# Exploring a minibinder interface on 5-formyltetrahydrofolate cyclo-ligase

The target is 5-formyltetrahydrofolate cyclo-ligase.

Target sequence: MSDLSAAPSDAKTALRAAALARRSALSQGDRSAAAAAIAARGLPVPLPDGAIVAGYAPIRGELDPLPLMHTLAAHGARLALPVVTRQGTPLVFRAWREGDALPRSALGIREPSSDAPEVTPDIVLVPLAAFDASGHRIGYGAGHYDCTLEYLRARGLVVAIGLAFAMQQIPAVPAAAHDVVLDYVLTEQGLLTFRSR

Starting binder sequence: SEEELLAGALGALEEIKDIKEVFDTYMENGGKVITKKEAKAFLKEAAEEVEEFENEEVKKELKKLIKEMMDYVKSQ

Structure prediction before any mutation:
């Protein structure tokens, strides 16, 4: 049946659409409480000396990482944010501190100034639309985080932590063999661990 | 610059694609996969994010599209 060969991409599209719509229905109060709870819980791993933690500028009701990022910076982390250069390529990360300019790109996304130095993160906070108990996720569009994590993992140690609302968990994410698995997901209800050696 | 205009156009196309996929999923499943409340919440959130676009013509067209979709959802 031809629909079986197309079903994973079509199924992933429908699951993403449903997950985005469900997340949009969360109240601002629930969103704020979740971000605060995640920040209070902190990272599931020790913060290495001089560690660079890459966050993201949240869009479309994504879990807001800023409260967690603020707490991590207070404990000595250096922060970074992603820049999209071309579709289908690894994200570039640039150093960023709270209070730095965060100009909008042509895509309307707040990004670090082009003057900010490029950095290689030790820990990447990953936005997502949905995730499952195996550590697979449904993300957005061009697969930037998949190729980014593949690139970083090929060149060194990096910890990938999904940030999400607990309601974004689904029974199963359709996954290809080469799809990138997260190390952890952190929600307002707790931590999920997917460590691989 | 010409590269900036092309990047802006590609970003707008990706935003339209996501909005269309949610709306189409709502319509195709008769509100059984995405509820009316969820569809309205998504479109409201999309409209708020479109206000942040710098390209005024793209912003105008996306706002019009989102309003038409919202009107349809509300009529159901």
């Amino acid at each position: 049946m031809s629909d079986l060969s197309a079903a994973p991409s079509d199924a992933k599209t429908a699951l993403r659409a449903a997950a985005l719509a469900r997340r949009s229905a969360l109240s601002q109060g629930d969103r704020s409480a979740a971000a605060a709870a995640i920040a209070a819980r902190g990272l599931p791993v020790p913060l290495p000396d001089g560690a660079i933690v890459a966050g993201y500028a949240p869009i479309r009701g994504e879990l807001d990482p800023l409260p967690l990022m603020h707490t991590l910076a207070a404990h000595g982390a250096r922060l970074a944010l992603p820049v999209v250069t071309r579709q289908g390529t690894p994200l570039v990360f640039r150093a960023w501190r709270e209070g730095d300019a965060l100009p909008r790109s042509a895509l309307g996304i707040r990004e670090p100034s082009s003057d900010a130095p490029e950095v290689t993160p030790d820990i990447v906070l990953v936005p997502l639309a949905a995730f499952d108990a195996s550590g697979h996720r449904i993300g957005y569009g061009a697969g930037h985080y998949d190729c980014t994590l593949e690139y970083l993992r090929a060149r060194g140690l990096v910890v990938a932590i999904g940030l999400a609302f607990a309601m974004q968990q689904i029974p199963a994410v359709p996954a290809a063999a080469h799809d990138v698995v997260l190390d952890y997901v952190l929600t307002e209800q707790g931590l999920l661990t997917f460590r691989s050696r | 610059s010409e590269e900036e205009l092309l990047a802006g156009a590609l970003g707008a196309l990706e935003e339209i694609k996501d909005i269309k996929e949610v709306f189409d999923t709502y319509m195709e499943n008769g509100g059984k996969v995405i509820t009316k409340k969820e569809a309205k919440a998504f479109l409201k959130e999309a409209a708020e994010e479109v206000e942040e676009f710098e390209n005024e013509e793209v912003k105008k067209e996306l706002k019009k599209l989102i309003k038409e979709m919202m009107d349809y959802v509300k009529s159901q």

Every structure and binding outcome described here comes from computational prediction rather than measurement.

## Helix 2 and the target's Arg60

What does the replacement E15L, in the binder's second helix, do to the starting design? Predicted binding is stronger. Binder Glu15 forms a salt bridge with target Arg60, whereas leucine only grazes that arginine. The binder also shifts, so that its Asp18 pairs with target Arg16 and its Thr25 rests against target Ala14. The benefit may come from this new seating more than from the leucine's own contact. This mutant becomes the baseline, the best design so far and the one on which the next is built.

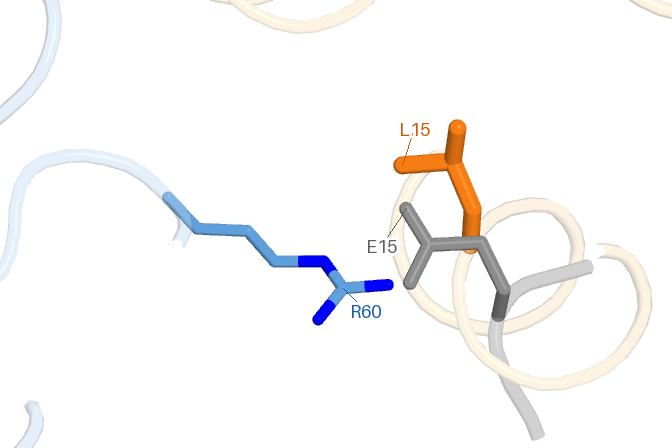
The E15L replacement beside target Arg60, with the old side chain in gray, the new one in orange and the target in blue. Dashes in these pictures mark polar contacts in a single prediction; the description keeps to bonds found in a majority of the models.

What about adding I16Y and D18F in the same helix? The pair is predicted to boost binding. Binder position 16 has no steady target contact before or after. At position 18, phenylalanine gives up the aspartate's salt bridges to target Arg16 and Arg60, stays against Leu20 and adds packing with Arg60 and Tyr140. Binder Glu14 meanwhile pairs with target Arg60. The ring's broad surface and this substitute salt bridge plausibly explain the gain, though neither replacement is tested alone. Both enter the baseline.

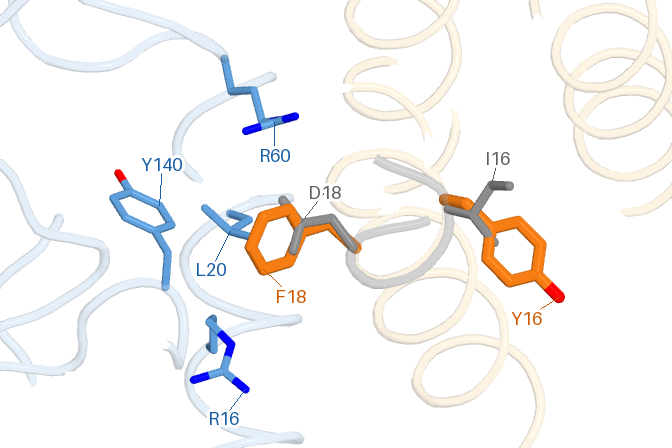
The D18F and I16Y replacements, with target Arg16, Leu20, Arg60 and Tyr140.

How does the binder respond to L10V, E14T and L15A in helix 2, along with I34Y in the following loop? Predicted binding is far weaker, and the baseline stays. In that baseline, binder Leu10 lies against target Leu107, binder Glu14 pairs with target Arg60, and binder Ile34 covers target Ala17, Ala18 and Ala21. Trimming the helix side chains, removing a charge or crowding the alanines could each do harm, but the mutant cannot be placed reliably on the target, so the cause is unresolved.

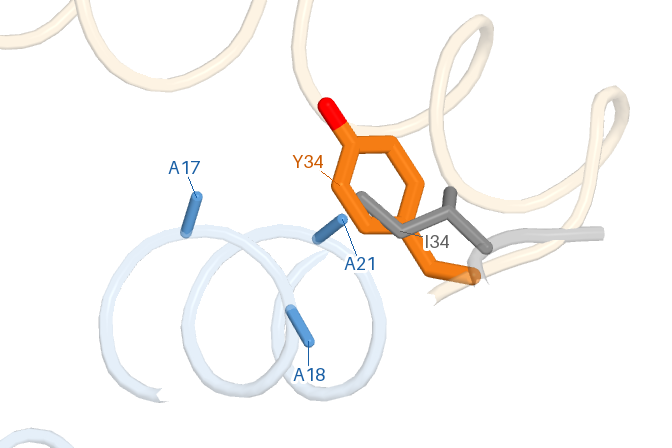
The I34Y replacement, with target Ala17, Ala18 and Ala21.

Does A9N, in the loop before helix 2, matter on its own? Predicted binding is essentially unchanged. Neither alanine nor asparagine makes a lasting contact with the target here, which fits the result. The baseline keeps its alanine.

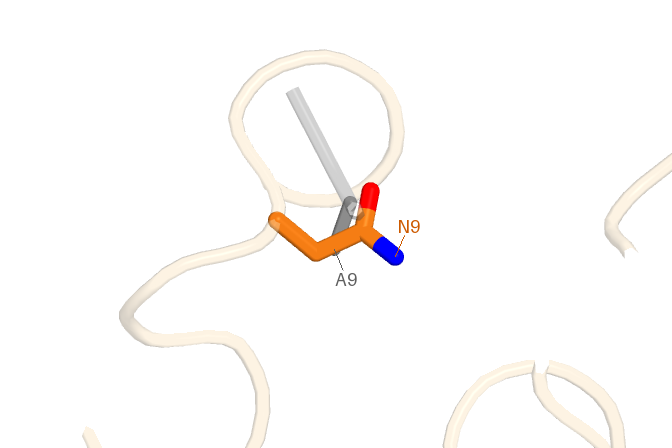
The A9N replacement, with no target residue close enough to be drawn.

## Helix 3 and the surrounding arginines

What happens when E14D and L15I in helix 2 are combined with E38G and E45D in helix 3? The set is predicted to diminish binding and is not kept. Binder Asp14 still pairs with target Arg60, and Ile15 now leans on that arginine. Binder Lys17 also gains a hydrogen bond to the backbone of target Tyr140.

The losses fall mostly along helix 3. Binder Gly38 gives up the glutamate's packing against target Ala21 and Arg22. Binder Asp45 keeps its hydrogen bond to target Ser24 and its salt bridge to Arg31, but no longer packs against Ser24 or Arg60, and binder Phe42 comes away from target Ala21 and Ser24. Shorter side chains, together with glycine's tendency to destabilize helices, may loosen this face.

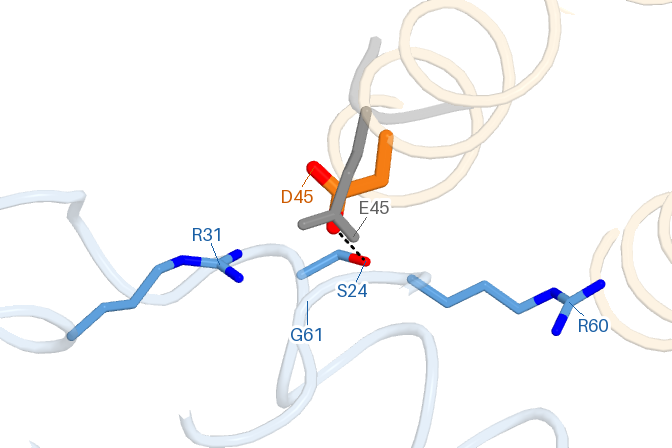
The E45D replacement, with target Ser24, Arg31, Arg60 and Gly61.

And if E2I in helix 1, A9N and F18D accompany E52D at the end of helix 3? Predicted binding is stronger, and all four replacements join the baseline. Binder Glu52 only brushes target Arg104, but Asp52 forms salt bridges with Arg104 and Arg110, and its backbone hydrogen-bonds to Arg104. The binder's restored Asp18 pairs with target Arg16 and Arg60 again, giving up the contact with Tyr140, while binder Glu14 lets go of Arg60.

Binder Ile2 has no steady target contact, and Asn9 merely skims target Leu107 and Gly108. Next door, however, binder Leu10 and Gly11 form backbone-to-backbone hydrogen bonds with target Leu107. Binder Glu45 also bonds to the backbone of target Gly61. Better charge pairing and a closer backbone fit are likely contributors, though no single replacement can take the credit.

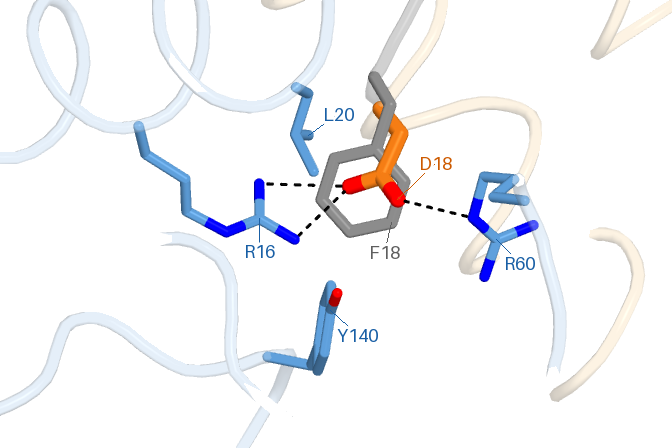
The F18D replacement, with target Arg16, Leu20, Arg60 and Tyr140.

What is the effect of E45H and D52Q, both in helix 3? Predicted binding is much weaker, so the baseline stands. Binder Glu45 hydrogen-bonds to target Ser24 and the Gly61 backbone, pairs with Arg31 and lies against Arg60, whereas histidine simply rests on Ser24. Binder Gln52 retains its backbone hydrogen bond to target Arg104 but lacks the charge to pair with Arg104 and Arg110. Binder Phe53 also slips off Arg104. This suggests that acidic side chains matter at one or both positions.

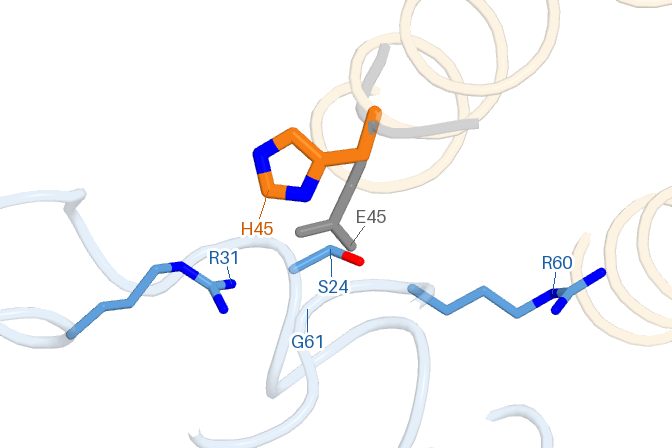
The E45H replacement, with target Ser24, Arg31, Arg60 and Gly61.

How does F42Q, in the middle of helix 3, fare alone? It is predicted to diminish binding, and the phenylalanine stays. Binder Phe42 spans target Leu20, Ala21, Ser24 and Arg60, while glutamine reaches only Ala21 and Ser24. Binder Asp18 also loses its packing against target Arg60. A flexible, polar side chain appears to be a poor substitute for a broad ring on this partly hydrophobic patch.

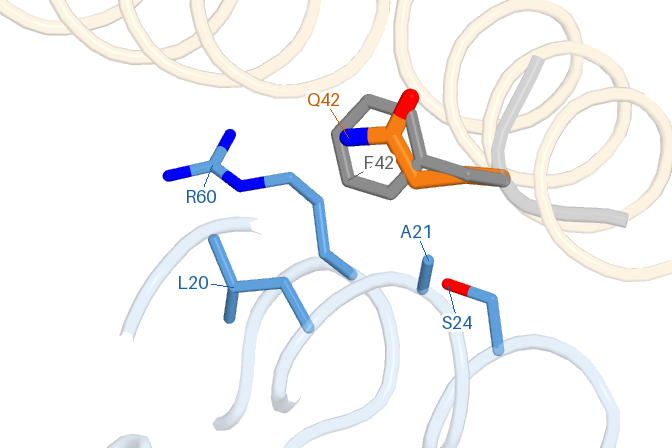
The F42Q replacement, with target Leu20, Ala21, Ser24 and Arg60.

What comes of L15Y and D18Q in helix 2 plus E38I and A41N in helix 3? This mutant's predicted binding is far weaker, and it is set aside. In the baseline, binder Leu15 touches target Arg60, and binder Asp18 pairs with target Arg16 and Arg60. Binder Glu38 lies against target Ala21 and Arg22, and binder Ala41 against target Ser24 and Ala25. Lost negative charge and added bulk are reasonable suspects, but there is no dependable model of the new complex to check them against.

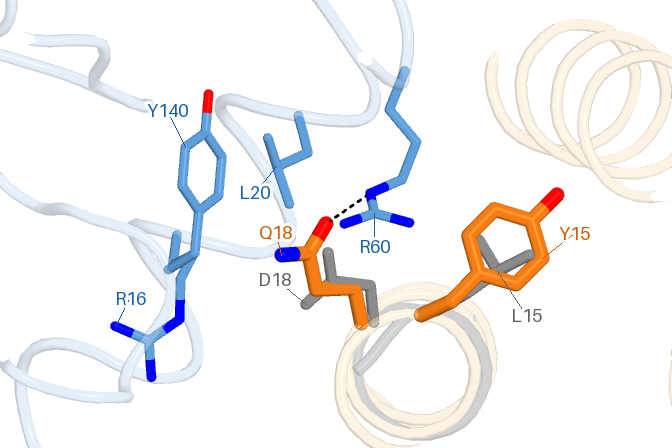
The D18Q and L15Y replacements, with target Arg16, Leu20, Arg60 and Tyr140.

## The target's Leu107 loop, alanine-rich helix and Arg60 loop

Where do L10S, L13G and L15F in helix 2, with I34F in the loop, take the design? Predicted binding is weaker, and none is carried forward. Binder Leu10 nestles against target Gln87, Leu107 and Ile109, whereas serine hardly reaches Gln87 and Leu107. The backbone bonds from binder positions 10 and 11 to target Leu107 disappear, and binder Asp18 loses target Arg16 and Leu20.

Binder Phe15 only grazes target Arg60, position 13 remains out of steady contact, and Phe34 covers the same target alanines as isoleucine. New packing of binder Glu14 on target Gln87 and binder Asp52 on target Arg104 evidently does not compensate. A looser hold at the start of helix 2 is a plausible explanation.

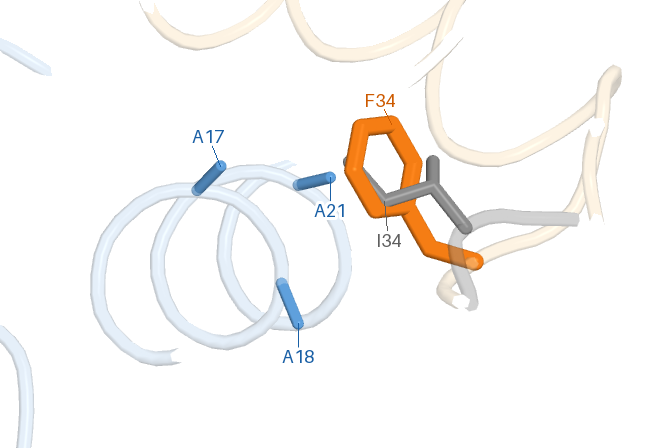
The I34F replacement, with target Ala17, Ala18 and Ala21.

What if E21G removes a side chain farther along helix 2? Predicted binding stays about the same, and the baseline is retained. Binder Glu21 packs against target Thr13 and pairs with Arg16, while glycine makes just a glancing contact with target Ala17. Binder Thr25 also loses its packing on that alanine. The contacts do not explain why these losses cost so little, but they show that a modelled salt bridge can be dispensable.

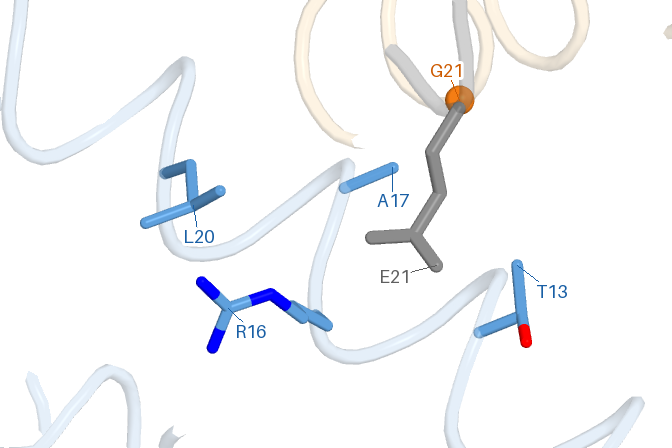
The E21G replacement, with target Thr13, Arg16, Ala17 and Leu20.

How do N9S, in the loop before helix 2, and E49K, in helix 3, play out? They are predicted to diminish binding sharply, and neither is adopted. Binder Ser9, like the asparagine, only skims target Leu107. Binder Lys49 packs against target Ile59 and Arg60, but puts a positive charge where Glu49 forms a salt bridge with that arginine.

Binder Leu15 and Asp18 also lose their packing on target Arg60, and Asp18 its bridge to target Arg16, although binder Glu14 picks up Arg60 and binder Leu10 reaches target Val84. Charge repulsion at position 49 is the likeliest cause, but the paired replacements leave that unproven.

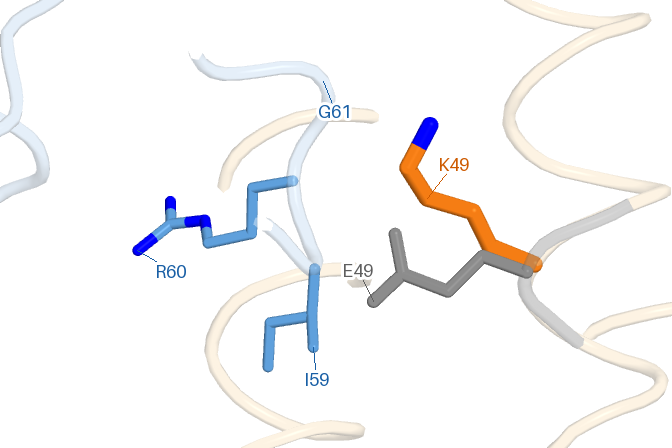
The E49K replacement, with target Ile59, Arg60 and Gly61.

What do two tryptophans do, E21W in helix 2 and D52W in helix 3? Predicted binding is weaker, leaving the baseline in place. Binder Trp21 trades target Thr13 and Arg16 for packing on Ala14, Ala17 and Ala18. Binder Trp52 rests against target Arg104 without the aspartate's salt bridges. The binder shifts, bringing its Glu14 to target Arg16 and Tyr140 while pulling its Leu10 off target Leu107 and Ile109. Since losing Glu21 alone has little effect, the added bulk or the missing charge at position 52 seems the better explanation.

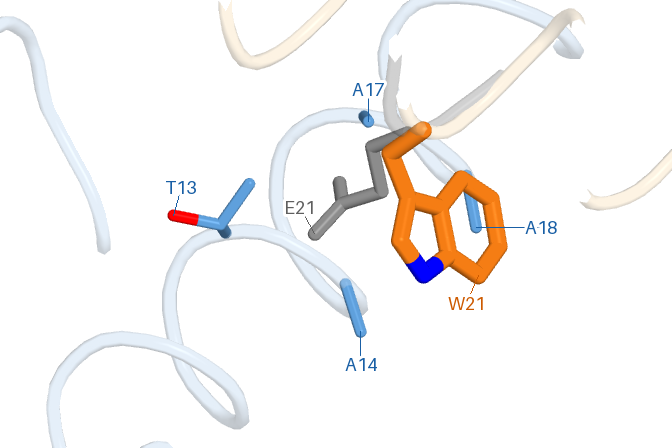
The E21W replacement, with the old binder laid onto the new pose beside target Thr13, Ala14, Ala17 and Ala18.

What follows from L10F, K17Y and D18A in helix 2, together with E38L in helix 3? The combination is predicted to diminish binding and is dropped. Binder Phe10 preserves the leucine's contacts and adds target His144, while binder Leu38 still lies against target Ala21 and Arg22. Binder Tyr17 loses only a faint touch on target Gln87.

Binder Ala18, however, cannot pair with target Arg16 or Arg60 and scarcely reaches Leu20, and binder Glu45 loses its bond to target Gly61. Position 18 may be responsible, since alanine offers neither aspartate's charge nor phenylalanine's packing surface.

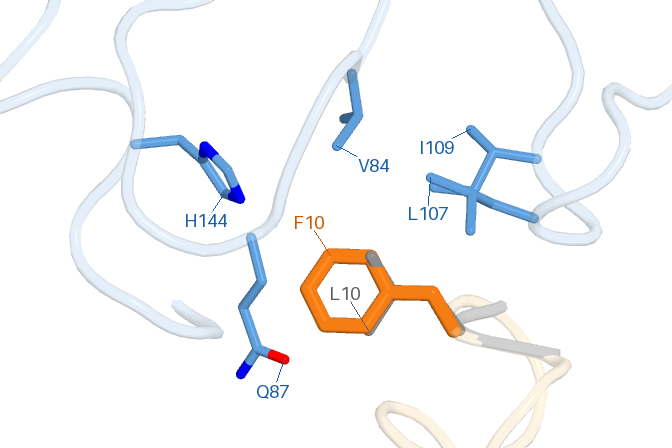
The L10F replacement, with target Val84, Gln87, Leu107, Ile109 and His144.

How does a mutant with E21L in helix 2, I34M in the loop, and A41S and E49Q in helix 3 compare? Its predicted binding is weaker, so the baseline holds. Binder Leu21 packs against target Thr13, Arg16 and Ala17 without a salt bridge. Binder Met34 misses target Ala18, and binder Ser41 keeps the alanine's contacts. Binder Gln49 still touches target Arg60 but no longer complements its charge.

Nearby, binder Glu45 loses its hydrogen bonds to target Ser24 and Gly61 and its packing on Arg60, while the backbone of binder Phe42 bonds to Ser24 instead. Erosion of this polar network could explain the result, though the replacements cannot be separated.

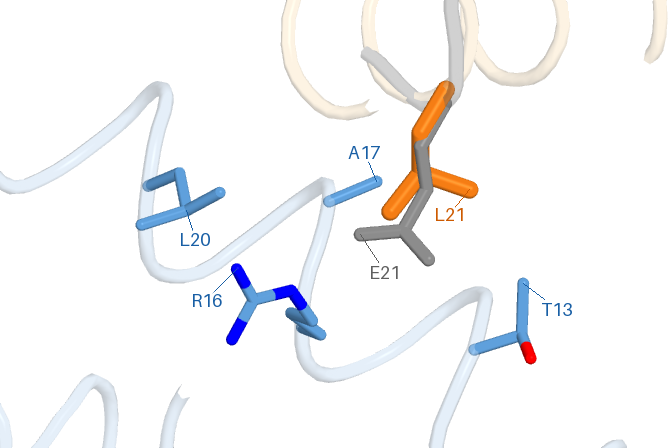
The E21L replacement, with target Thr13, Arg16, Ala17 and Leu20.

## The whole interface

The best design overall carries E2I, A9N, E15L, I16Y and E52D, with position 18 back at its original aspartate. Its predicted binding is far stronger than the starting design's, and its interface is modelled with confidence.

Final binder sequence: SIEELLAGNLGALELYKDIKEVFDTYMENGGKVITKKEAKAFLKEAAEEVEDFENEEVKKELKKLIKEMMDYVKSQ

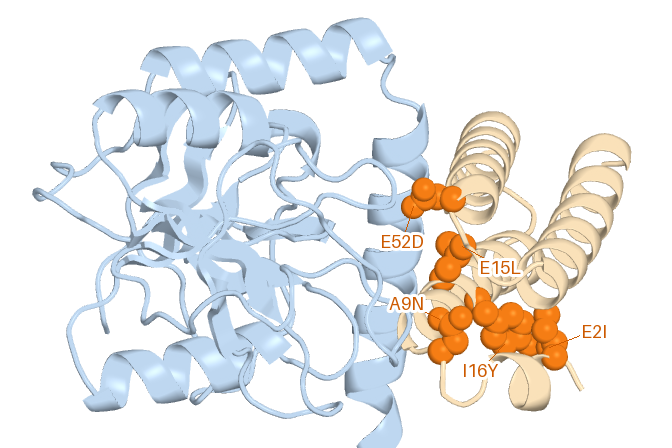
The whole final complex, with the target in pale blue, the binder in pale orange and the side chains that differ from the start as orange spheres.

The predictions favor a binder that meets this target's arginines with well-placed acids. Binder Glu45 faces target Arg31 while bonding to Ser24 and Gly61, binder Glu49 faces target Arg60, and binder Asp52 faces target Arg104 and Arg110. Binder Asp18 bridges target Arg16 and Arg60, although phenylalanine there also appears in an improved mutant. Not every acid helps: leucine is preferred to glutamate at binder position 15, and Glu21 can go at little predicted cost.

Around those charges, the predictions favor fitted hydrophobic contacts. The clearest case is the ring of binder Phe42 over target Leu20 and Ala21. The best design also has a nonpolar Leu10 against the target's Leu107 loop, with backbone hydrogen bonds from positions 10 and 11, along with Ile34 over the target's alanines and a small Ala41 beside target Ser24 and Ala25.

The changes to avoid are replacing binder Phe42 with a polar residue such as glutamine, neutralizing or reversing the acids at positions 45, 49 and 52, and cutting down the side chains at positions 10 and 18. Apart from Phe42, these cautions come from mutants with several replacements, so the overall pattern is firmer than the verdict on any one position.